How does a binder hold a surface where greasy and charged groups sit side by side? That is the problem posed by this site on the MTTase N-terminal domain of tRNA-2-methylthio-N(6)-dimethylallyladenosine synthase from Thermosynechococcus vestitus. Leucine, valine and proline lie among arginines, carboxylates and exposed backbone, and covering any polar group means taking away some of its water.

Our binder is a 125-residue nanobody, followed through a ranked series of variants. None was made or tested in a lab; all structures and binding effects are predictions.

Target sequence: RRYYITTFGCQMNKADSERMAGILEAMGLELAAEPDEADVLLYNTCTIRDNAEQKLYSYLGRQAKRKHQDPNLTLIVAGCVAQQEGEQLLRRVPEVDLVMGPQYANRLGELLEQVWN

Starting nanobody: EVQLVESGGGVVQPGGSLRLSCAASGFTVSEYVMYWYRQAAGIERELIAYITVDGTKFYVDSVKGRFTISRDNSENTMYLQMNSLRAEDTGLYYCARDTIDPTEPGIYINRIDHWGQGTLVTVSS

Folding the sequences together gives this model.
């Protein structure tokens, strides 16, 4: 399996994305060259900017459409927008598999196994 | 107790129409994402349509323009209107409801844990 992480925002988010990439690679996943080649797509969101939610939902809409043709795609939203939106994100985009706040980055592997079970 | 009961299946000729119903009890259909799936013999269930809490509707390409999902909140029932039916639409049709499992604050996983028994649609030439 391959993964891709799209990171929105600050230096703290970049560090969390690097940590999550390490977790995914420890699970045996390889970095994809681009999002369209990934089996696990993670959007790591940290936002002070007003339009970050709109950009996130735009990307998720495109990936939701792709997931309908490729049901093996795992979609994850992490970080501050995930924390802020909570379960409402899943009610707007039911194709997303996992929403997790920024405090849970170290538990990504465990949570992914729950999704796949 | 959450229950979903499908009805309205039957035998129809190609080009015909059927309306499926999904009667819900134990929850309010307008508060959940509701799904229609179908299963042909020897194949895994496939998603065909859903309707969100906001009323946004989705259809897979193979049924888009022919099938219409709707709900009637006063009867707590979801519907699937199927027009221009084809032989490949033959299968067992299930309705389903999401389950969002907030195991801890800030962790949400979407599952589909509640299924009906299914209603059979046969399109026979």
């Amino acid at each position: 399996r391959r993964y891709y992480i799209t990171t929105f925002g600050c230096q703290m988010n970049k560090a969390d994305s690097e940590r999550m990439a390490g977790i995914l690679e420890a699970m045996g996943l390889e970095l994809a060259a681009e999002p369209d080649e990934a089996d696990v797509l993670l959007y790591n969101t940290c936002t002070i900017r007003d339009n970050a939610e709109q950009k996130l939902y735009s990307y998720l809409g495109r990936q939701a459409k792709r997931k309908h043709q490729d049901p093996n795609l795992t979609l994850i939203v992490a970080g501050c927008v995930a924390q802020q939106e909570g379960e409402q994100l899943l009610r707007r985009v039911p194709e997303v598999d996992l929403v997790m706040g920024p405090q849970y980055a170290n538990r990504l592997g465990e949570l992914l196994e729950q999704v796949w079970n | 107790e959450v229950q979903l009961v499908e009805s309205g299946g039957g035998v129809v000729q190609p080009g015909g129409s059927l309306r499926l119903s999904c009667a819900a009890s134990g929850f309010t259909v307008s508060e959940y994402v509701m799904y229609w799936y179908r299963q042909a013999a020897g194949i895994e269930r496939e998603l065909i349509a859903y309707i969100t809490v906001d009323g946004t509707k989705f259809y897979v390409d193979s049924v888009k323009g022919r099938f219409t999902i709707s709900r009637d909140n006063s009867e707590n029932t979801m519907y699937l209107q199927m027009n221009s039916l084809r032989a490949e639409d033959t299968g067992l049709y299930y309705c389903a409801r999401d389950t969002i499992d907030p195991t801890e604050p800030g962790i949400y996983i979407n599952r589909i844990d509640h299924w009906g028994q299914g209603t059979l649609v046969t399109v026979s030439s």

Numbering runs sequentially along each chain, without an antibody scheme. In the starting model, the binder's Val33 in CDR1 and Tyr50 and Thr52 in CDR2 gather around target Pro94. The third binding loop, CDR3, pairs its backbone with target Asp97, Val99 and Gly101. Each candidate is compared with the parent sequence, meaning the best design so far.

Would D54Q strengthen the binder's grip on the target?

Result: No, predicted binding stays roughly where it was. Asp54 in CDR2 has no steady partner, whereas glutamine reaches target Gln88 with a hydrogen bond, and binder Tyr35 picks up target Pro94. An exposed hydrogen bond may do little more than replace one to water. The parent sequence stays.

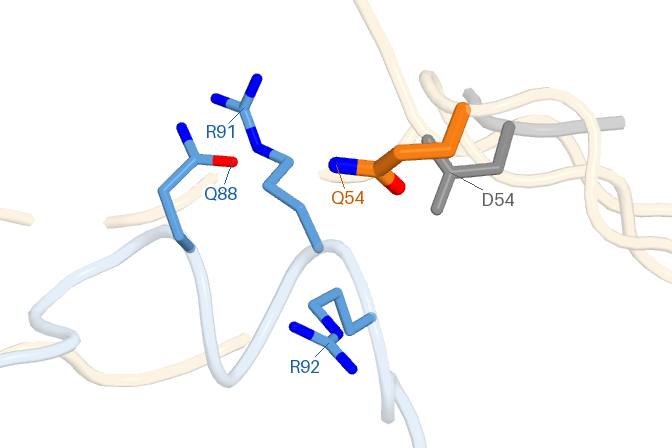
D54Q near target Gln88, Arg91 and Arg92, with the old side chain gray, the new one orange and target residues blue. The close-ups each come from a single predicted structure, whose polar contacts are dashed; the text counts only contacts that most of the models share.

Can V33W/E104Q be regarded as beneficial for engaging the target?

Result: No, it is predicted to be detrimental. In the parent sequence, Val33 rests against target Pro94, and Glu104 in CDR3 forms a salt bridge with target Arg107. The candidate cannot be placed reliably, so its contacts are unknown. Crowding by tryptophan, the lost charge or both could be responsible.

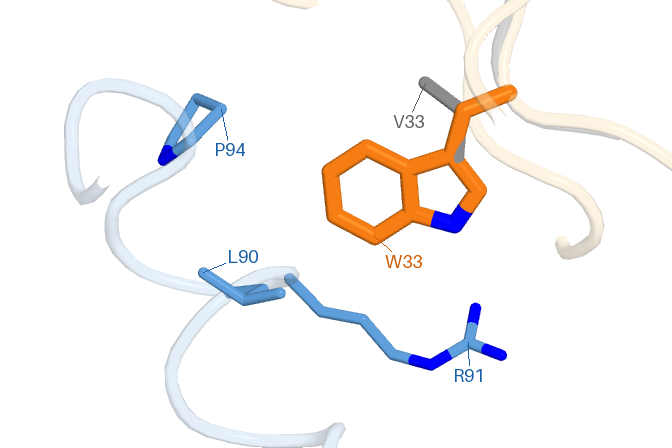
V33W near target Leu90, Arg91 and Pro94, with the old binder laid onto the new pose.

Real talk, is E31S/N110R bad news for binding?

Result: No, the prediction is neutral. In CDR1, Glu31 only grazes target Arg91, while Ser31 makes a backbone hydrogen bond to it. In CDR3, Arg110 keeps asparagine's hydrogen bond to the target's Pro94 backbone and leans on that ring, but gives up contact with target Leu90 and backbone pairing with target Asp97. Gains and losses may cancel.

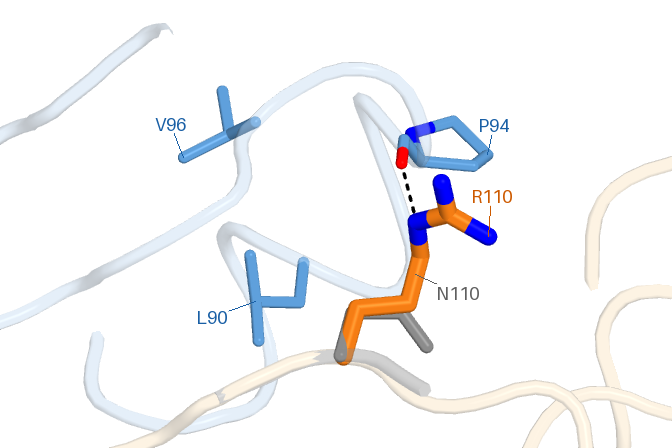
N110R beside target Leu90, Pro94 and Val96.

Is V33Y/T52Y likely to gain or lose affinity?

Result: It is predicted to lose affinity. The binder's Val33 and Thr52 are compact side chains that both touch target Pro94. With tyrosines in their place, no dependable binding arrangement emerges. Two large rings may overfill the space around the proline, though neither can be blamed individually.

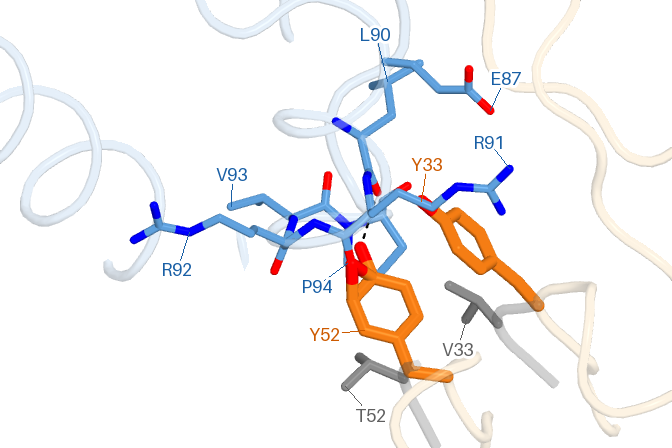
V33Y/T52Y with target residues including Leu90, Arg91 and Pro94.

Would Y50N be a step backward for this binder?

Result: Yes, modelled binding worsens. Tyr50 in CDR2 lies against target Pro94 and Glu95 and hydrogen-bonds to the latter. With asparagine, the binder's placement becomes uncertain. Asparagine can form hydrogen bonds too, so this single mutation suggests that the ring's reach and broad surface matter.

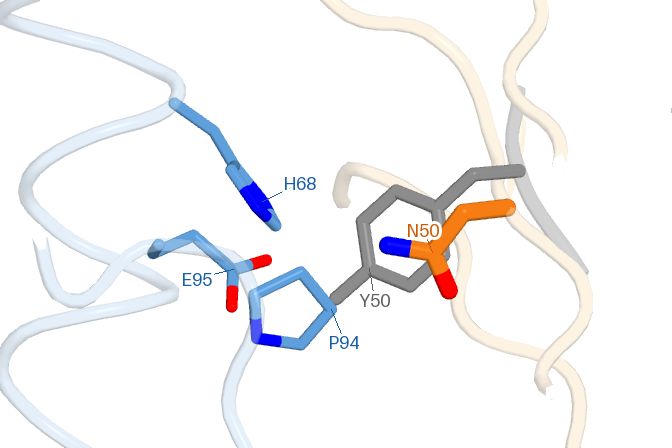
Y50N beside target His68, Pro94 and Glu95.

Would N110R/R111K hurt how this binder sticks?

Result: No, no real effect is expected. Here binder Arg110 preserves asparagine's contacts and adds packing against target Pro94, but approaches the like charge of target Lys67. Next door in CDR3, Lys111 hydrogen-bonds to the backbone of target Gln114, which Arg111 hardly reaches. Repulsion may offset these small gains, and the starting design remains the parent sequence.

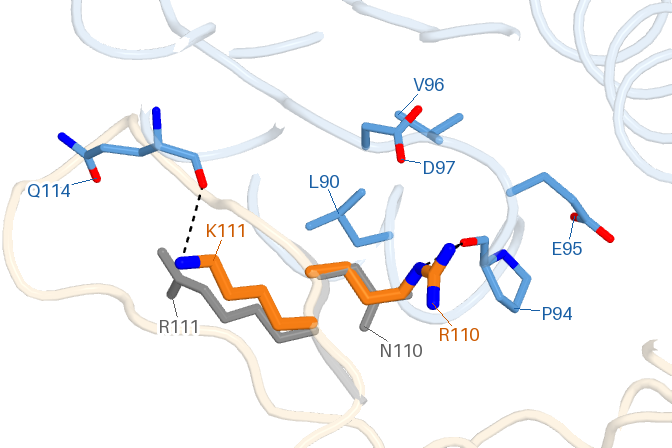
N110R/R111K with target Leu90, Pro94, Asp97 and Gln114.

Would F58Y/G106D tighten the binder's hold?

Result: Yes, it strengthens predicted binding. Tyr58 in CDR2 sits against target His68, as phenylalanine does. Asp106 in CDR3 keeps glycine's backbone pairing with target Gly101, while its side chain contacts target Gln83 and hydrogen-bonds to both that residue and target Gln103. Glutamine amides are natural donors for a carboxylate, which offers a plausible explanation, but the gain belongs to the pair. Both mutations enter the parent sequence.

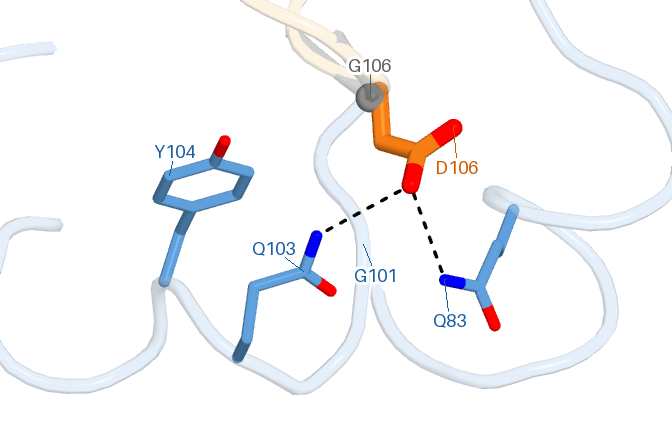
G106D among target Gln83, Gly101, Gln103 and Tyr104.

Can D98M be considered beneficial for binding?

Result: Yes, and the predicted benefit is large. Asp98 in CDR3 forms a salt bridge with target Arg91. Methionine gives that up and settles against target Leu90 and Pro94. A carboxylate is costly to strip of water, so a flexible, nonpolar side chain probably suits this greasy patch better, even at the price of an ion pair. Met98 is carried forward.

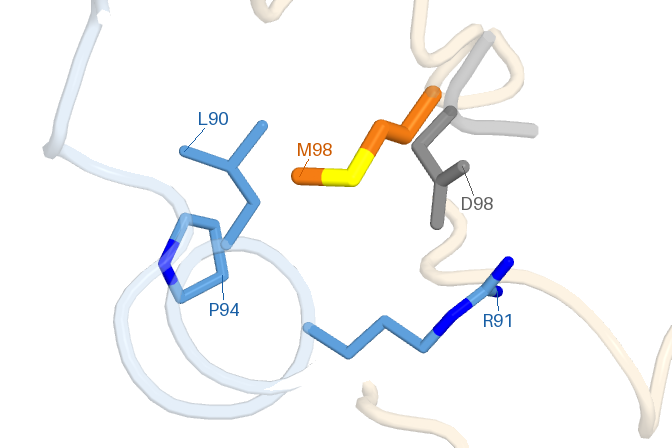
D98M beside target Leu90, Arg91 and Pro94.

Is E104D/N110H bad news for binding?

Result: No, the computed news is neutral. The binder's shorter Asp104 still forms the salt bridge with target Arg107. Its His110 loses asparagine's hydrogen bonds to the backbone of target Pro94 and Val96, yet stays against target Leu90 and Asp97 and keeps the backbone pairing with the latter. The pair seems tolerated but is not adopted.

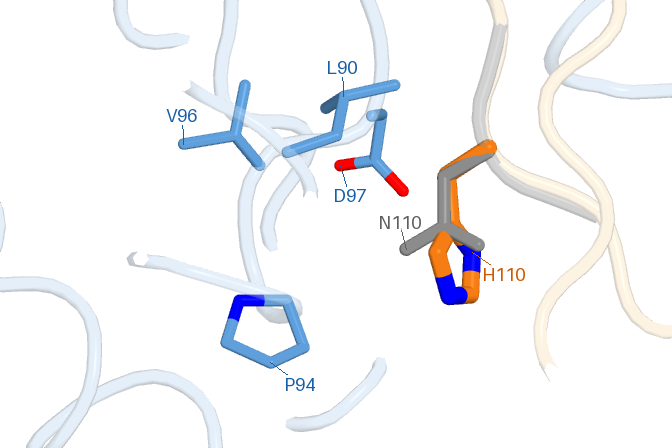
N110H with target Leu90, Pro94, Val96 and Asp97.

Should we expect T103D/N110L to gain or lose affinity?

Result: A slight loss is predicted. CDR3 position 103 only brushes target Gln114 with either side chain. Binder Leu110 touches target Leu90 and Pro94, but all of asparagine's hydrogen bonds disappear, as does the bond between binder Tyr58 and target His68. Nonpolar contact may not quite repay those losses.

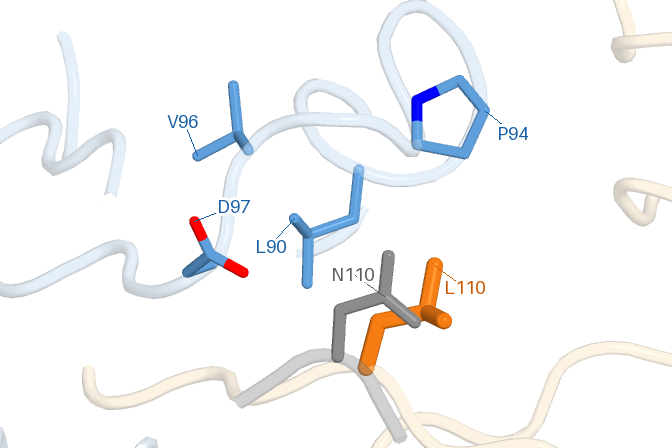
N110L with target Leu90, Pro94, Val96 and Asp97.

Would D106G/N110R set this binder back?

Result: Yes, predicted binding worsens slightly. Returning binder position 106 to glycine removes the hydrogen bonds to target Gln83 and Gln103. Binder Arg110 gains a salt bridge with target Asp97 but again sits near target Lys67. Since earlier candidates with N110R are neutral, the missing aspartate is the likelier cause, although it is not tested alone.

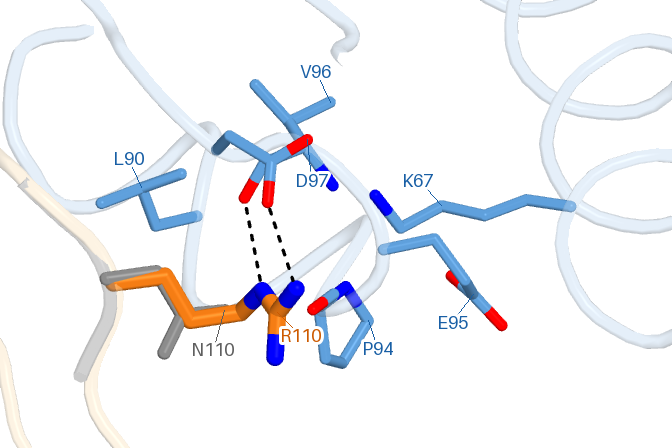
N110R with target residues including Lys67, Leu90 and Asp97.

Would E104D alone hurt how the binder sticks?

Result: No, it is predicted to make little difference. Either acid at this CDR3 position pairs with target Arg107, suggesting that side-chain length is negotiable. Contacts shift elsewhere, including a new salt bridge from binder Asp61 to target Lys65, without a net benefit. The parent sequence keeps Glu104.

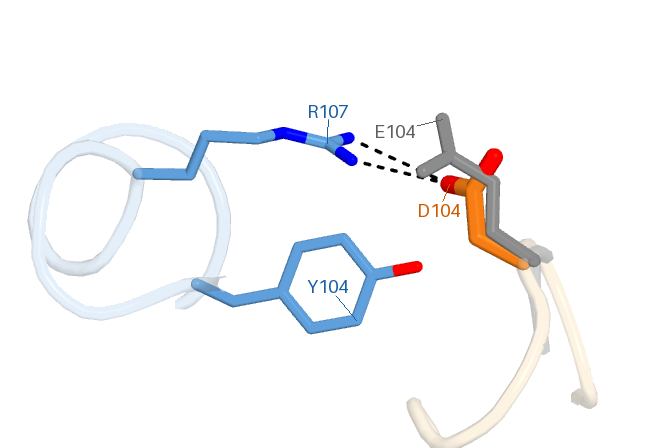
E104D beside target Tyr104 and Arg107.

Would D106L/N110G strengthen the grip?

Result: No, the modelled grip weakens. Binder Leu106 still touches target Gln83 and pairs with the target's Gly101 backbone, but its side chain cannot accept hydrogen bonds from the glutamines. Binder Gly110 loses asparagine's hydrogen bonds and scarcely meets target Leu90 and Asp97. Two parts of CDR3 lose support together, and glycine may also loosen the loop.

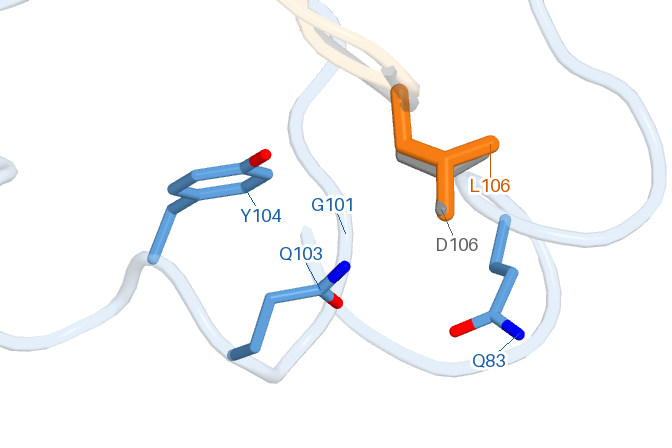
D106L among target Gln83, Gly101, Gln103 and Tyr104.

Is V53P/N110H more likely to gain affinity or lose it?

Result: It is predicted to gain affinity. Val53 in CDR2 hardly reaches target Arg91, whereas proline rests against it, and binder Met98 shifts from target Pro94 toward the same arginine. Binder His110 retains the contacts with target Leu90 and Asp97 while shedding asparagine's side-chain hydrogen bonds. N110H is neutral alongside E104D, which points tentatively to proline, perhaps through packing or a stiffer loop. Both mutations join the parent sequence.

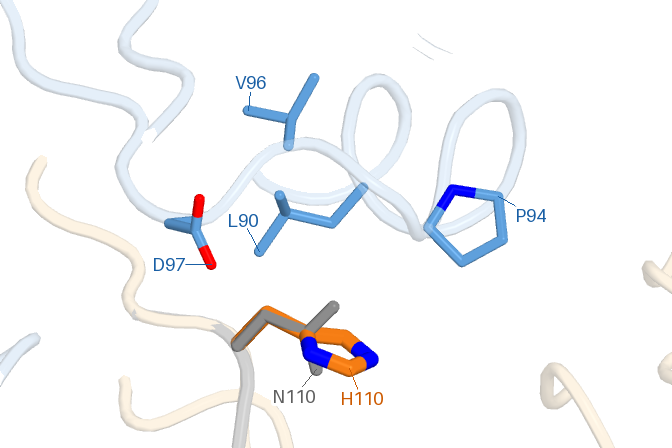
N110H beside target Leu90, Pro94, Val96 and Asp97.

Would T52I/I107V be a step backward?

Result: Yes, computed binding worsens. Ile52 in CDR2 keeps threonine's contact with target Pro94 and adds target Arg92. Val107 in CDR3 meets target Tyr104 and Leu111, just as isoleucine does. Those contacts do not explain the loss, though valine may fill the space less well, and binder Glu104 now lies near the like charge of target Glu110.

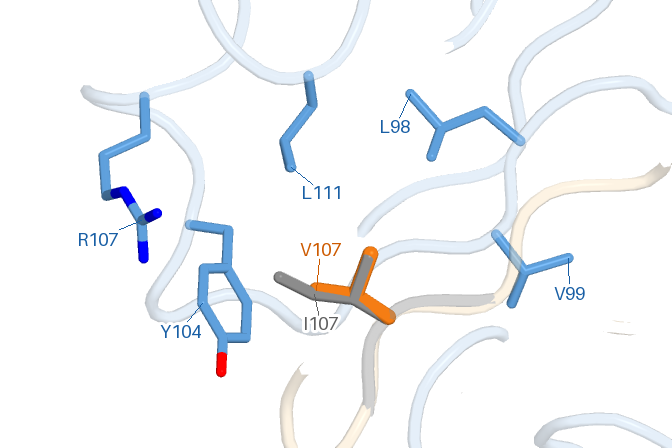
I107V with target residues including Leu98, Tyr104 and Leu111.

Would V33D/Y108V hurt the binder's hold on the target?

Result: Yes, it is predicted to hurt badly. Val33 in CDR1 touches target Arg91 and Pro94, while Tyr108 in CDR3 spreads across target Gly86, Glu87 and Val99. The candidate yields no trustworthy bound structure. Placing a charge beside the proline and removing a broad aromatic surface could each be costly, and their shares cannot be separated.

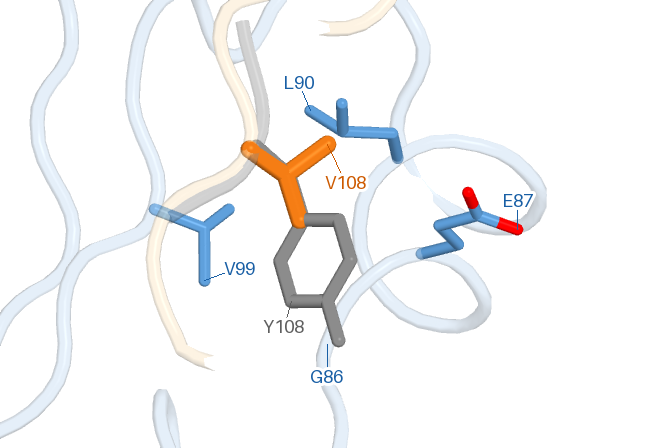
Y108V near target Gly86, Glu87, Leu90 and Val99.

Would Y108T move this binder backward?

Result: Yes, predicted binding worsens. Binder Thr108 keeps the backbone pairing with target Val99 and touches target Glu87 and Leu90, but loses tyrosine's packing against target Gly86 and Val99. The backbone hydrogen bond from binder Pro105 to target Tyr104 also goes. The ring therefore appears to supply something that backbone pairing cannot, perhaps including support for the surrounding loop.

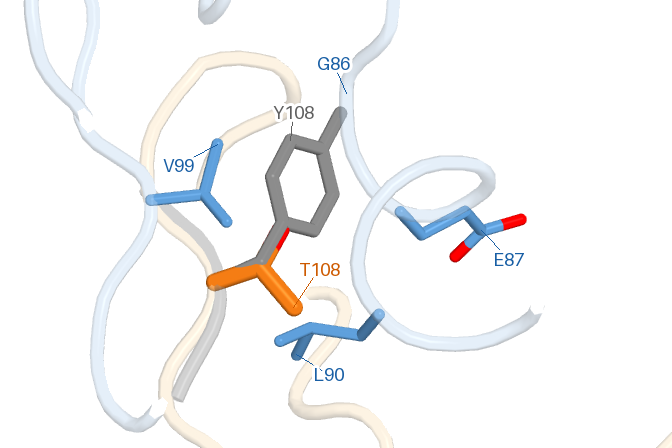
Y108T near target Gly86, Glu87, Leu90 and Val99.

Would E104Q/D106L hurt how this binder sticks?

Result: Yes, a large loss is predicted. Binder Gln104 reduces the salt bridge with target Arg107 to a hydrogen bond. Binder Leu106 keeps its backbone pairing but loses the hydrogen bonds to target Gln83 and Gln103. Removing both CDR3 acids probably strips away well-matched polar interactions, although neither mutation is tested on its own.

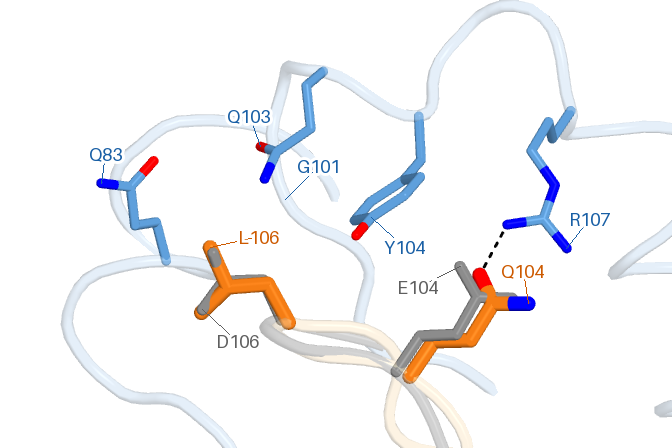
E104Q/D106L with target Gln83, Gly101, Gln103, Tyr104 and Arg107.

The best design overall carries V53P/F58Y/D98M/G106D/N110H. Its predicted binding is far better than that of the start, and its interface is modelled with confidence.

Final nanobody: EVQLVESGGGVVQPGGSLRLSCAASGFTVSEYVMYWYRQAAGIERELIAYITPDGTKYYVDSVKGRFTISRDNSENTMYLQMNSLRAEDTGLYYCARMTIDPTEPDIYIHRIDHWGQGTLVTVSS

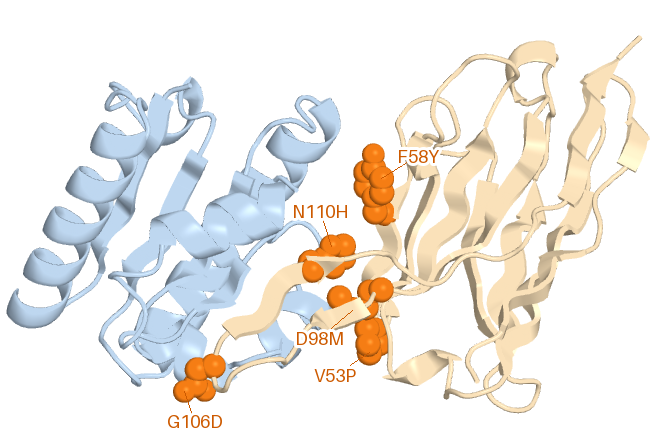
The whole final complex, with the target pale blue, the binder pale orange and side chains that differ from the start as orange spheres.

So what does this target want? Around its Leu90, Arg91 and Pro94, the predictions favor snug, largely nonpolar packing. The clearest case is methionine over aspartate at binder position 98, supported by the binder's Tyr50, compact Val33 and Thr52, and probably Pro53.

Along CDR3, they favor backbone pairing with the target, a broad ring at binder position 108, and acids at 104 and 106 facing the target's arginine and glutamines. Either acid serves at 104. The binder's Ile100, Ile107 and Ile109 supply further packing, though their individual worth is untested. Binder position 110 is more accommodating, with asparagine, histidine and arginine all appearing in candidates that hold their ground.

The predictions argue against shrinking the binder's Tyr50 or Tyr108. On the less certain evidence of paired mutations, they also discourage extra bulk at 33 and 52, an acid at 33, a smaller side chain at 107, leucine or glycine at 110, and neutralizing 104 and 106. An added hydrogen bond or salt bridge does not by itself promise better predicted binding: each side chain has to suit the whole patch it covers.